# Side-chain swaps in a minibinder for a coiled coil protein from Desulfobulbaceae

The target, a coiled coil domain-containing protein or possibly one domain of it, has this sequence: MNEKVAFHEKINSEFELVQIRFAEFKAQAKRLKLENQINQHAKRVEDLEQKVNATKTKLKEFKEADDDSWELLKDGVENTWTDLQATLQDTLETFKE

The starting design is a 93-residue minibinder: SKKKKKKEEEEEKEFQKEMRIMMLQLAIFMLRNFTLDLTELIEEFAPELSDPDPDPGSPDNLRSFIKVFTKINEAIRKYINALQQRLEEVENQ

Here is the predicted structure of the unmutated complex.
């Protein structure tokens, strides 16, 4: 019925399925003694998630900024965004092989 | 023993390929979820965009936010596309 709501539910469902599969994958890595490899990449995913959340939080603060604070909050958004971009570029380079 | 060792090397290669695929999928879906949150954020702002004139809130605040938001939103879509392309490359190895 509502195409926007259906699209959001589809993306969220796909994300949850990948997360469940990733948890199963971690268990397999334990059995194969490849934990160091999966742990390094898991930390990269966690770092990416943190920077996405930080950028989102700063955007929400900037959205609500008044005349006295908006320039400072704009700088905060740009700083978190710069960190997120660096992490995204690192992610692309890590998986280039 | 030589045959068994070769099988273990192939199993590790397949595991590493699946690991790359999974990590790329997670990054892509994380960014897709981010774009959904950004869309909701701008929708809350839409009524204020309809009032271009003087305000208790400065038009400079609103225009600055929209410029920064738009830049970030467009860049995220480009990163999603780049990650999807990389995923296809890995899947075809």
């Amino acid at each position: 019925m509502n195409e926007k709501v259906a699209f959001h539910e589809k993306i969220n469902s796909e994300f949850e399925l990948v997360q469940i599969r990733f948890a199963e994958f971690k268990a397999q890595a334990k059995r194969l003694k490849l934990e160091n490899q999966i742990n390094q990449h898991a930390k990269r995913v966690e770092d990416l998630e943190q920077k996405v959340n930080a950028t989102k939080t700063k955007l929400k603060e900037f959205k609500e900024a008044d005349d006295d604070s908006w320039e400072l909050l704009k700088d905060g958004v740009e700083n978190t965004w710069t960190d997120l971009q660096a992490t995204l570029q690192d992610t692309l380079e890590t998986f280039k092989e | 023993s030589k045959k068994k060792k070769k099988k273990e090397e192939e199993e590790e290669k397949e595991f590493q390929k699946e690991m790359r695929i999974m990590m790329l999928q997670l990054a892509i879906f994380m960014l897709r979820n981010f774009t959904l949150d950004l869309t909701e954020l701008i929708e809350e702002f839409a009524p204020e965009l309809s009032d271009p004139d003087p305000d208790p809130g400065s038009p400079d605040n609103l225009r600055s936010f929209i410029k920064v938001f738009t830049k970030i939103n467009e860049a995220i879509r480009k990163y999603i596309n780049a990650l999807q392309q990389r995923l296809e490359e890995v899947e075809n190895q």

The site runs along the target's helices. The binder's first helix lies against target residues including F15, F25, L34, V52 and F95, and forms salt bridges with target K4, R21, K56 and K63. Its second helix covers target F62, W70, W81, L88 and L92.

All structures and binding effects here are predicted by computation; none comes from a laboratory measurement. Each variant is built on the best design so far, and its swaps carry forward only if it takes that design's place.

## L36->A, T39->V and F65->I

Is the variant with L36->A, T39->V and F65->I predicted to bind more tightly than the starting design?

No, about as tightly. Binder A36 loses target F7 but keeps H8 and I11, and position 39 gives up only a faint touch on target K4. Binder I65 stays on target F62 while trading L59 and K63 for W70. These positions seem to tolerate some reshaping.

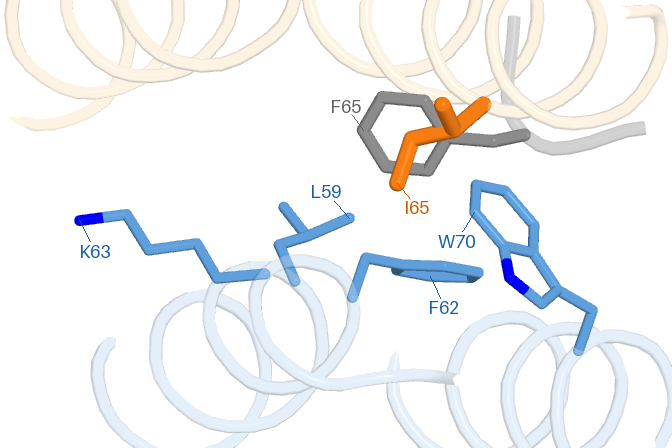
F65->I beside target L59, F62, K63 and W70, with the old side chain gray, the new one orange and target residues blue. Each close-up shows one of several predicted models, with close polar atoms joined by dashes; only those that persist from model to model count as bonds in the text.

## E12->Q

Would the predictions agree that E12->Q makes a better binder?

Yes, it is predicted to bind better. Binder Q12 rests on target L34, as the glutamate did, and adds a hydrogen bond to the backbone of target L32. A neutral amide can donate such a bond where a carboxylate cannot, which may explain the gain. This variant becomes the best design so far.

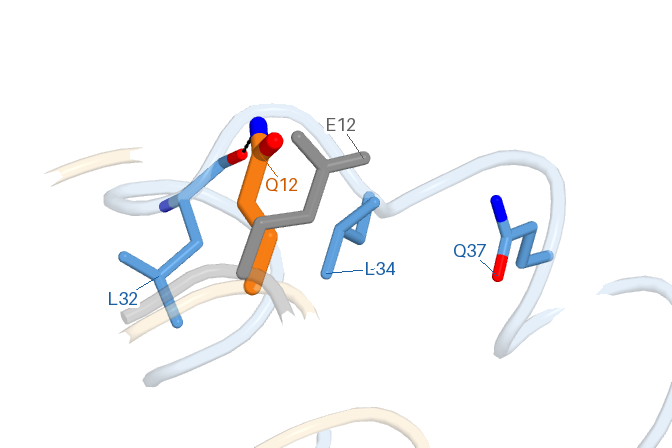
E12->Q with target L32, L34 and Q37.

## L83->F

What is the computed effect of L83->F on binding?

Neutral. The binder's leucine contacts only target L92, while phenylalanine also reaches L88 and T91. The ring suits this largely nonpolar patch, but the wider contact brings no clear gain, so leucine stays.

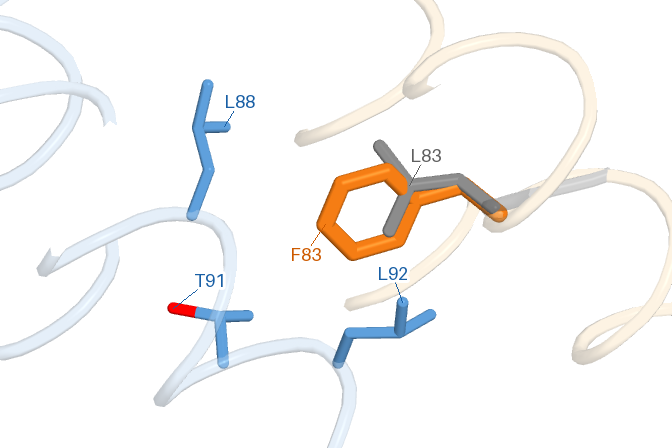
L83->F with target L88, T91 and L92.

## N61->H

Does predicted binding get worse or better with N61->H?

Most likely neither. Binder N61 hydrogen-bonds to the backbone of target A65 and lies against W70. Histidine moves that bond to the backbone of target F62 and contacts F62, A65 and W70, apparently an even exchange.

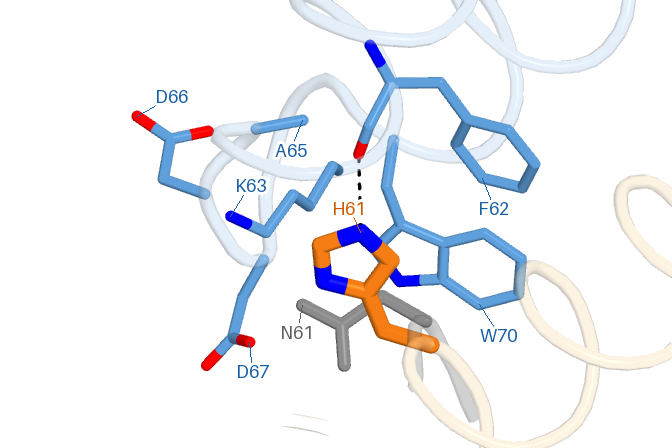
N61->H near target F62, A65 and W70.

## I72->E

Is the I72->E variant expected to bind more tightly than the best design so far?

No, far less tightly. Binder I72 sits against target L59 and W81. Glutamate hydrogen-bonds to W81 but loses L59, and the bond from binder Q12 to target L32 also disappears. Placing a charge between these hydrophobic side chains probably costs much more than a hydrogen bond repays.

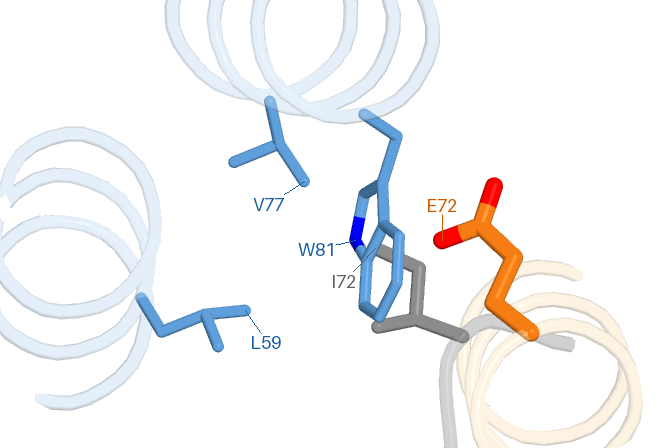
I72->E with target L59, V77 and W81.

## S64->E

Is it fair to say that S64->E improves predicted binding?

No, it comes out about equal. Binder E64 keeps the serine's contact with target W70 and adds a salt bridge to K74. Water competes for charged groups, which may be why the new pairing earns so little.

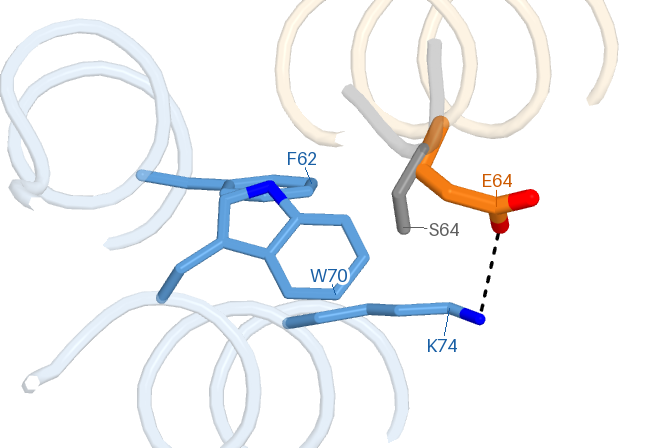
S64->E with target F62, W70 and K74.

## V68->I

How does V68->I affect modelled binding?

Negligibly. Valine and isoleucine at binder position 68 both lie against target F62 and K74. There seems to be room for the extra carbon, but it finds no new partner.

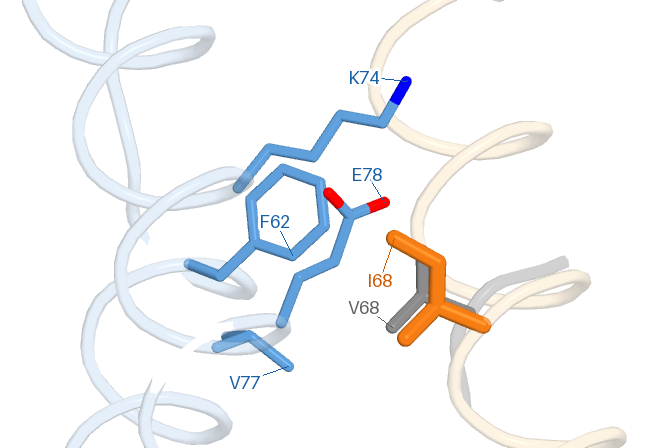
V68->I with target F62, K74, V77 and E78.

## L31->Y, L38->Y and S64->K

Do L31->Y, L38->Y and S64->K together make predicted binding worse or better?

Far worse, most likely. Beforehand, binder L31 contacts target L88, L38 grazes L59 and S64 rests on W70. The variant cannot be placed on the target with confidence, so its contacts are unknown. The tyrosines might crowd the interface, or the lysine might repel target K74, but no swap can be singled out.

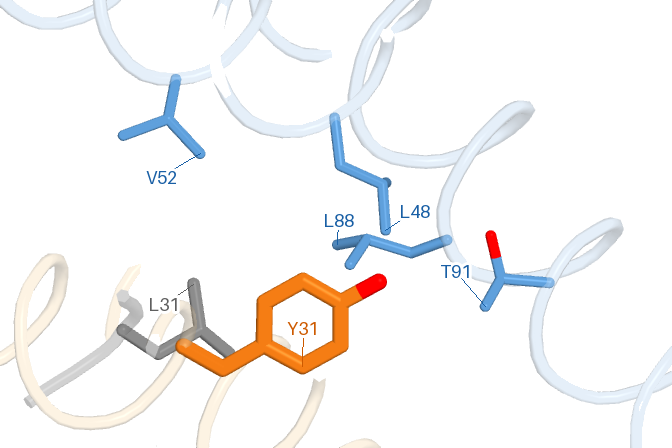
L31->Y with target L48, V52, L88 and T91.

## Y79->R

Does the Y79->R variant bind more tightly in the predictions?

No, less tightly. Binder Y79 spreads across target W81, Q85, L88 and L92 and hydrogen-bonds to Q89. Arginine preserves the bond but packs only against L88. A flexible, charged side chain is probably a poor substitute for a broad aromatic face here.

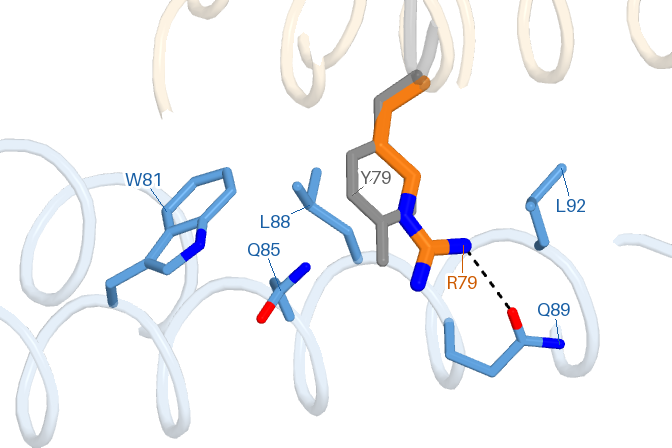
Y79->R with target W81, Q85, L88, Q89 and L92.

## R86->N

Would the predictions support calling the R86->N variant a better binder?

No, it is about equal. Binder N86 keeps the arginine's hydrogen bond to the backbone of target L92 and its contact with K96, while losing the packing against L92 and F95. Neither length nor positive charge appears essential here.

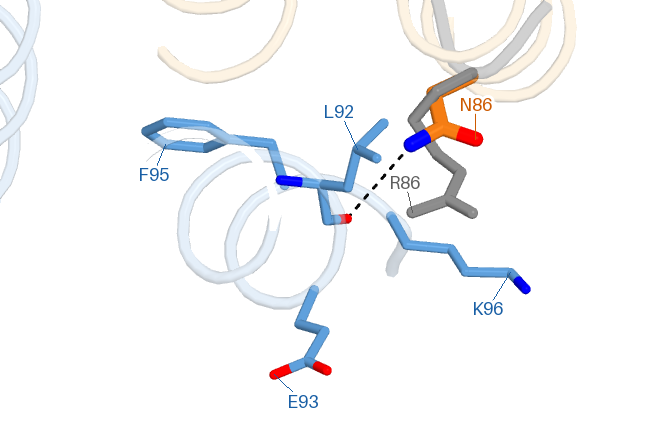
R86->N with target L92, E93, F95 and K96.

## F34->L

What is the predicted effect of F34->L on binding?

Negative. Binder F34 covers target V52, T55 and K56, and leucine falls short of V52. Nearby, binder D37 no longer packs against target K56, and binder L41 loses K60. Despite a new hydrogen bond from binder N33 to target K56, the smaller side chain seems to fill this stretch less well.

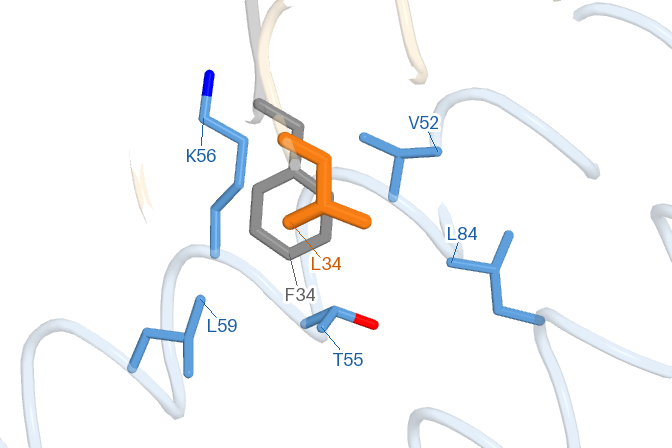
F34->L with target V52, T55, K56, L59 and L84.

## I72->A, A75->M and Y79->F

Is binding expected to get worse or better with I72->A, A75->M and Y79->F?

Far worse. Binder A72 still touches target W81 but loses L59, while M75 adds Q85 to its contact with W81. Binder F79 contacts target L88 and Q89, but lacks the hydroxyl that bonded to Q89 and leaves W81, Q85 and L92. The losses at 72 and 79 fit the earlier single swaps, though the blame cannot be divided.

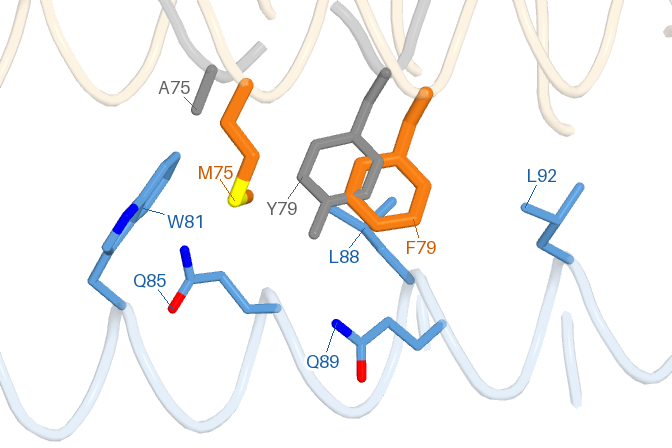
Y79->F and A75->M with target W81, Q85, L88, Q89 and L92.

## E18->V

Is the E18->V variant computed to bind more tightly than the best design so far?

No, about as tightly. Both side chains lie against target F25. Binder E18 had a salt bridge to target R21 in the starting design, but it is already absent from the best design so far, so removing the charge probably sacrifices little.

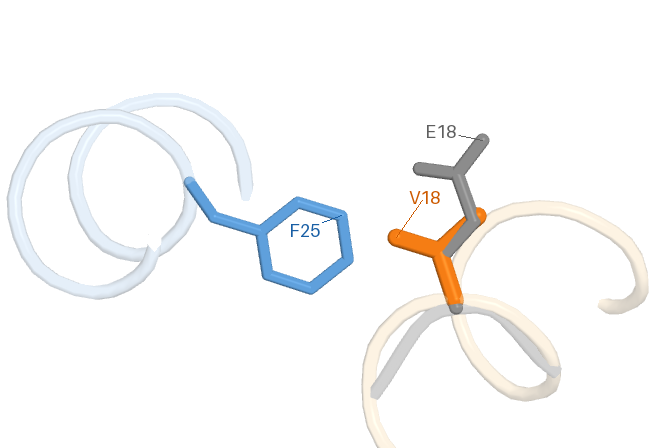
E18->V beside target F25.

## L26->E, A27->E and A82->N

Do the predictions back the claim that L26->E, A27->E and A82->N make a better binder?

No, the variant is predicted to bind worse. Binder E26 stays among target F15, V18, F22 and V45 and gains hydrogen bonds to Q19 and H41. Binder E27 reaches target H41 and F95, where alanine only brushed L48 and T91, and N82 stays on target L92. Neighbouring negative charges in largely hydrophobic surroundings are a plausible cause, although no swap is tested alone.

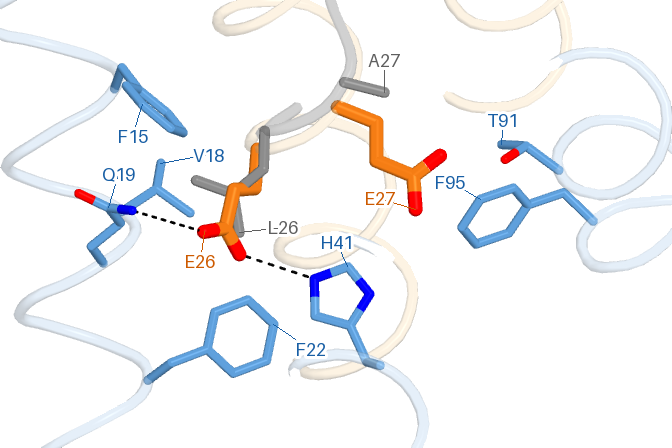
L26->E and A27->E with target F15, V18, Q19, F22, H41, T91 and F95.

## L24->A, D37->N and E43->N

What is the modelled effect of L24->A, D37->N and E43->N on binding?

Strongly negative. Binder A24 still touches target F95, but with a much smaller side chain. Binder N37 loses the aspartate's salt bridge to target K56, and N43 loses the glutamate's bridge to K4. Neutral amides cannot balance those lysines, which may account for the drop, though the trimmed leucine could contribute.

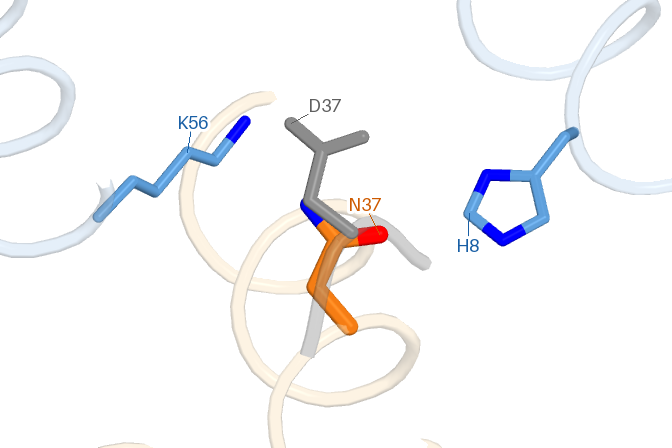
D37->N with target H8 and K56.

## M30->I, Y79->W and L83->F

Does predicted binding get worse or better with M30->I, Y79->W and L83->F?

Better, most likely. Binder I30 keeps target E49 and exchanges F15 and L48 for V52. Binder W79 packs against target Q85, L88 and Q89, giving up W81 and L92 and moving its hydrogen bond from Q89 to Q85. Binder F83 extends from target L92 to L88 and T91.

The neighbouring rings may cover this helix better together. L83->F alone was neutral, so the gain presumably needs at least one of the other swaps. All three carry forward in the new best design so far.

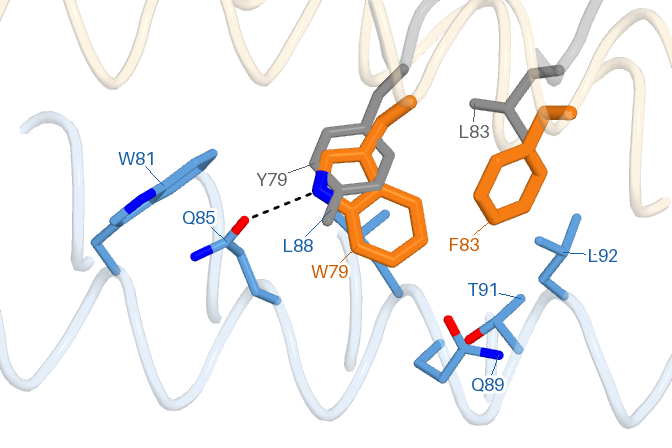
Y79->W and L83->F with target W81, Q85, L88, Q89, T91 and L92.

## E8->Y, L36->A and N61->H

With E8->Y, L36->A and N61->H, is binding predicted to be tighter than for the best design so far?

No, about as tight. Binder E8 has no lasting target contact, whereas tyrosine lies against target L32 and hydrogen-bonds to the backbone of R31 and L32. Binder A36 keeps target F7 but loses I11. Binder H61 trades a bond to target D67 for one to the F62 backbone. The changes may cancel, or each may matter little.

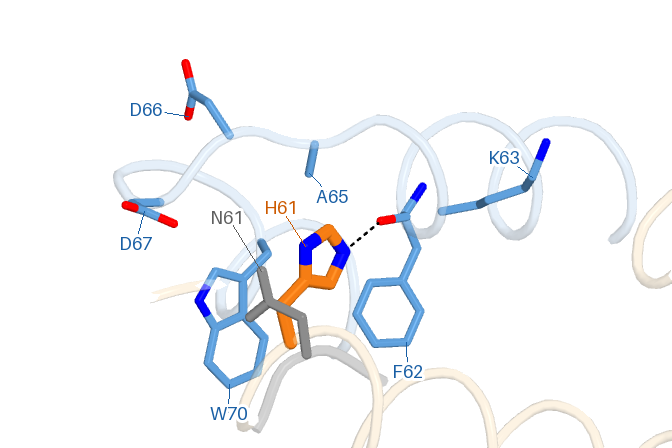
N61->H near target F62, A65, D67 and W70.

## M19->A

Would the predictions agree that the M19->A variant is a better binder?

No, it is about equal. Binder M19 contacts target F25, Q37, I38 and H41, and alanine retains only F25. Binder F15 picks up target I38, but the contacts do not fully explain why so large a trim is tolerated.

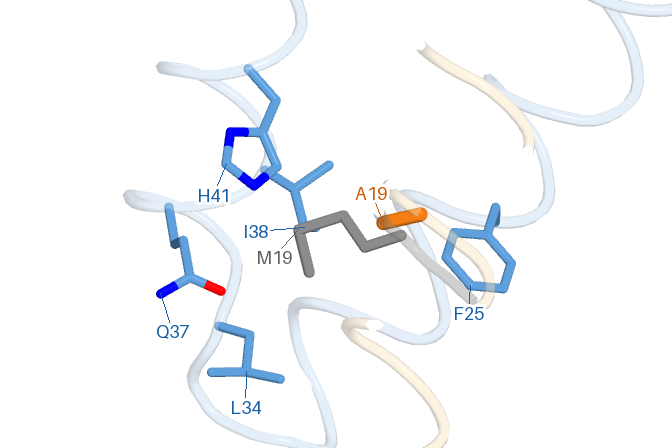
M19->A with target F25, L34, Q37, I38 and H41.

## L36->A, D60->E and R86->V

What is the expected effect of L36->A, D60->E and R86->V on binding?

Neutral. Binder A36 again loses target I11, and the longer E60 settles on target W70, which aspartate hardly reached. Binder V86 keeps contact with target L92 and K96 but loses the hydrogen bond to the L92 backbone. Positions 36 and 86 again look forgiving.

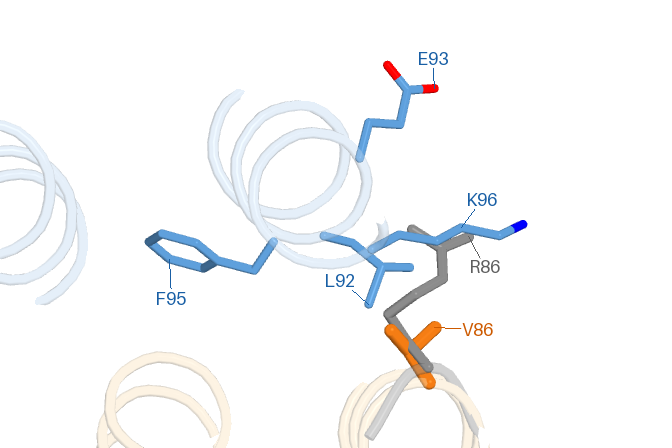
R86->V with target L92, E93, F95 and K96.

## The resulting design

The best design overall carries E12->Q, M30->I, Y79->W and L83->F. It is predicted to bind better than the starting design, and its interface is modelled with confidence.

Its sequence is: SKKKKKKEEEEQKEFQKEMRIMMLQLAIFILRNFTLDLTELIEEFAPELSDPDPDPGSPDNLRSFIKVFTKINEAIRKWINAFQQRLEEVENQ

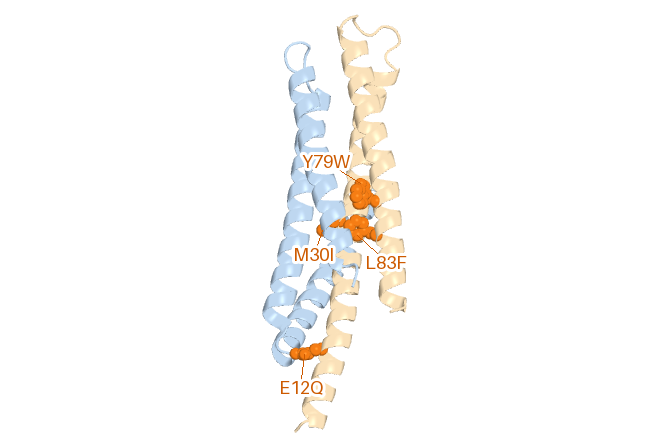
The whole final complex, with the target pale blue, the binder pale orange and side chains that differ from the start as orange spheres.

## What does this target want from a binder?

The predictions favor hydrophobic coverage along the target's helices. The clearest cases are isoleucine at binder position 72 against target L59 and W81, phenylalanine at 34 over target V52, T55 and K56, and a large aromatic at 79 across target Q85 and L88. Tryptophan at 79 does well in company with binder I30 and F83. At binder position 12, they favor a neutral hydrogen-bond donor facing the backbone of target L32.

On the less certain evidence of combined swaps, they also favor keeping binder L24 against target F95, L26 near target V18, and the acidic D37 and E43 opposite target K56 and K4. Binder positions 18, 19, 36, 61, 68 and 86 accept the replacements tried, as does 64 with glutamate.

The predictions disfavor glutamate at 72, arginine at 79 and the smaller leucine at 34, as well as the combination of tyrosines at 31 and 38 with lysine at 64. Above all, they weigh against putting charge into hydrophobic surroundings, even when it brings a new hydrogen bond.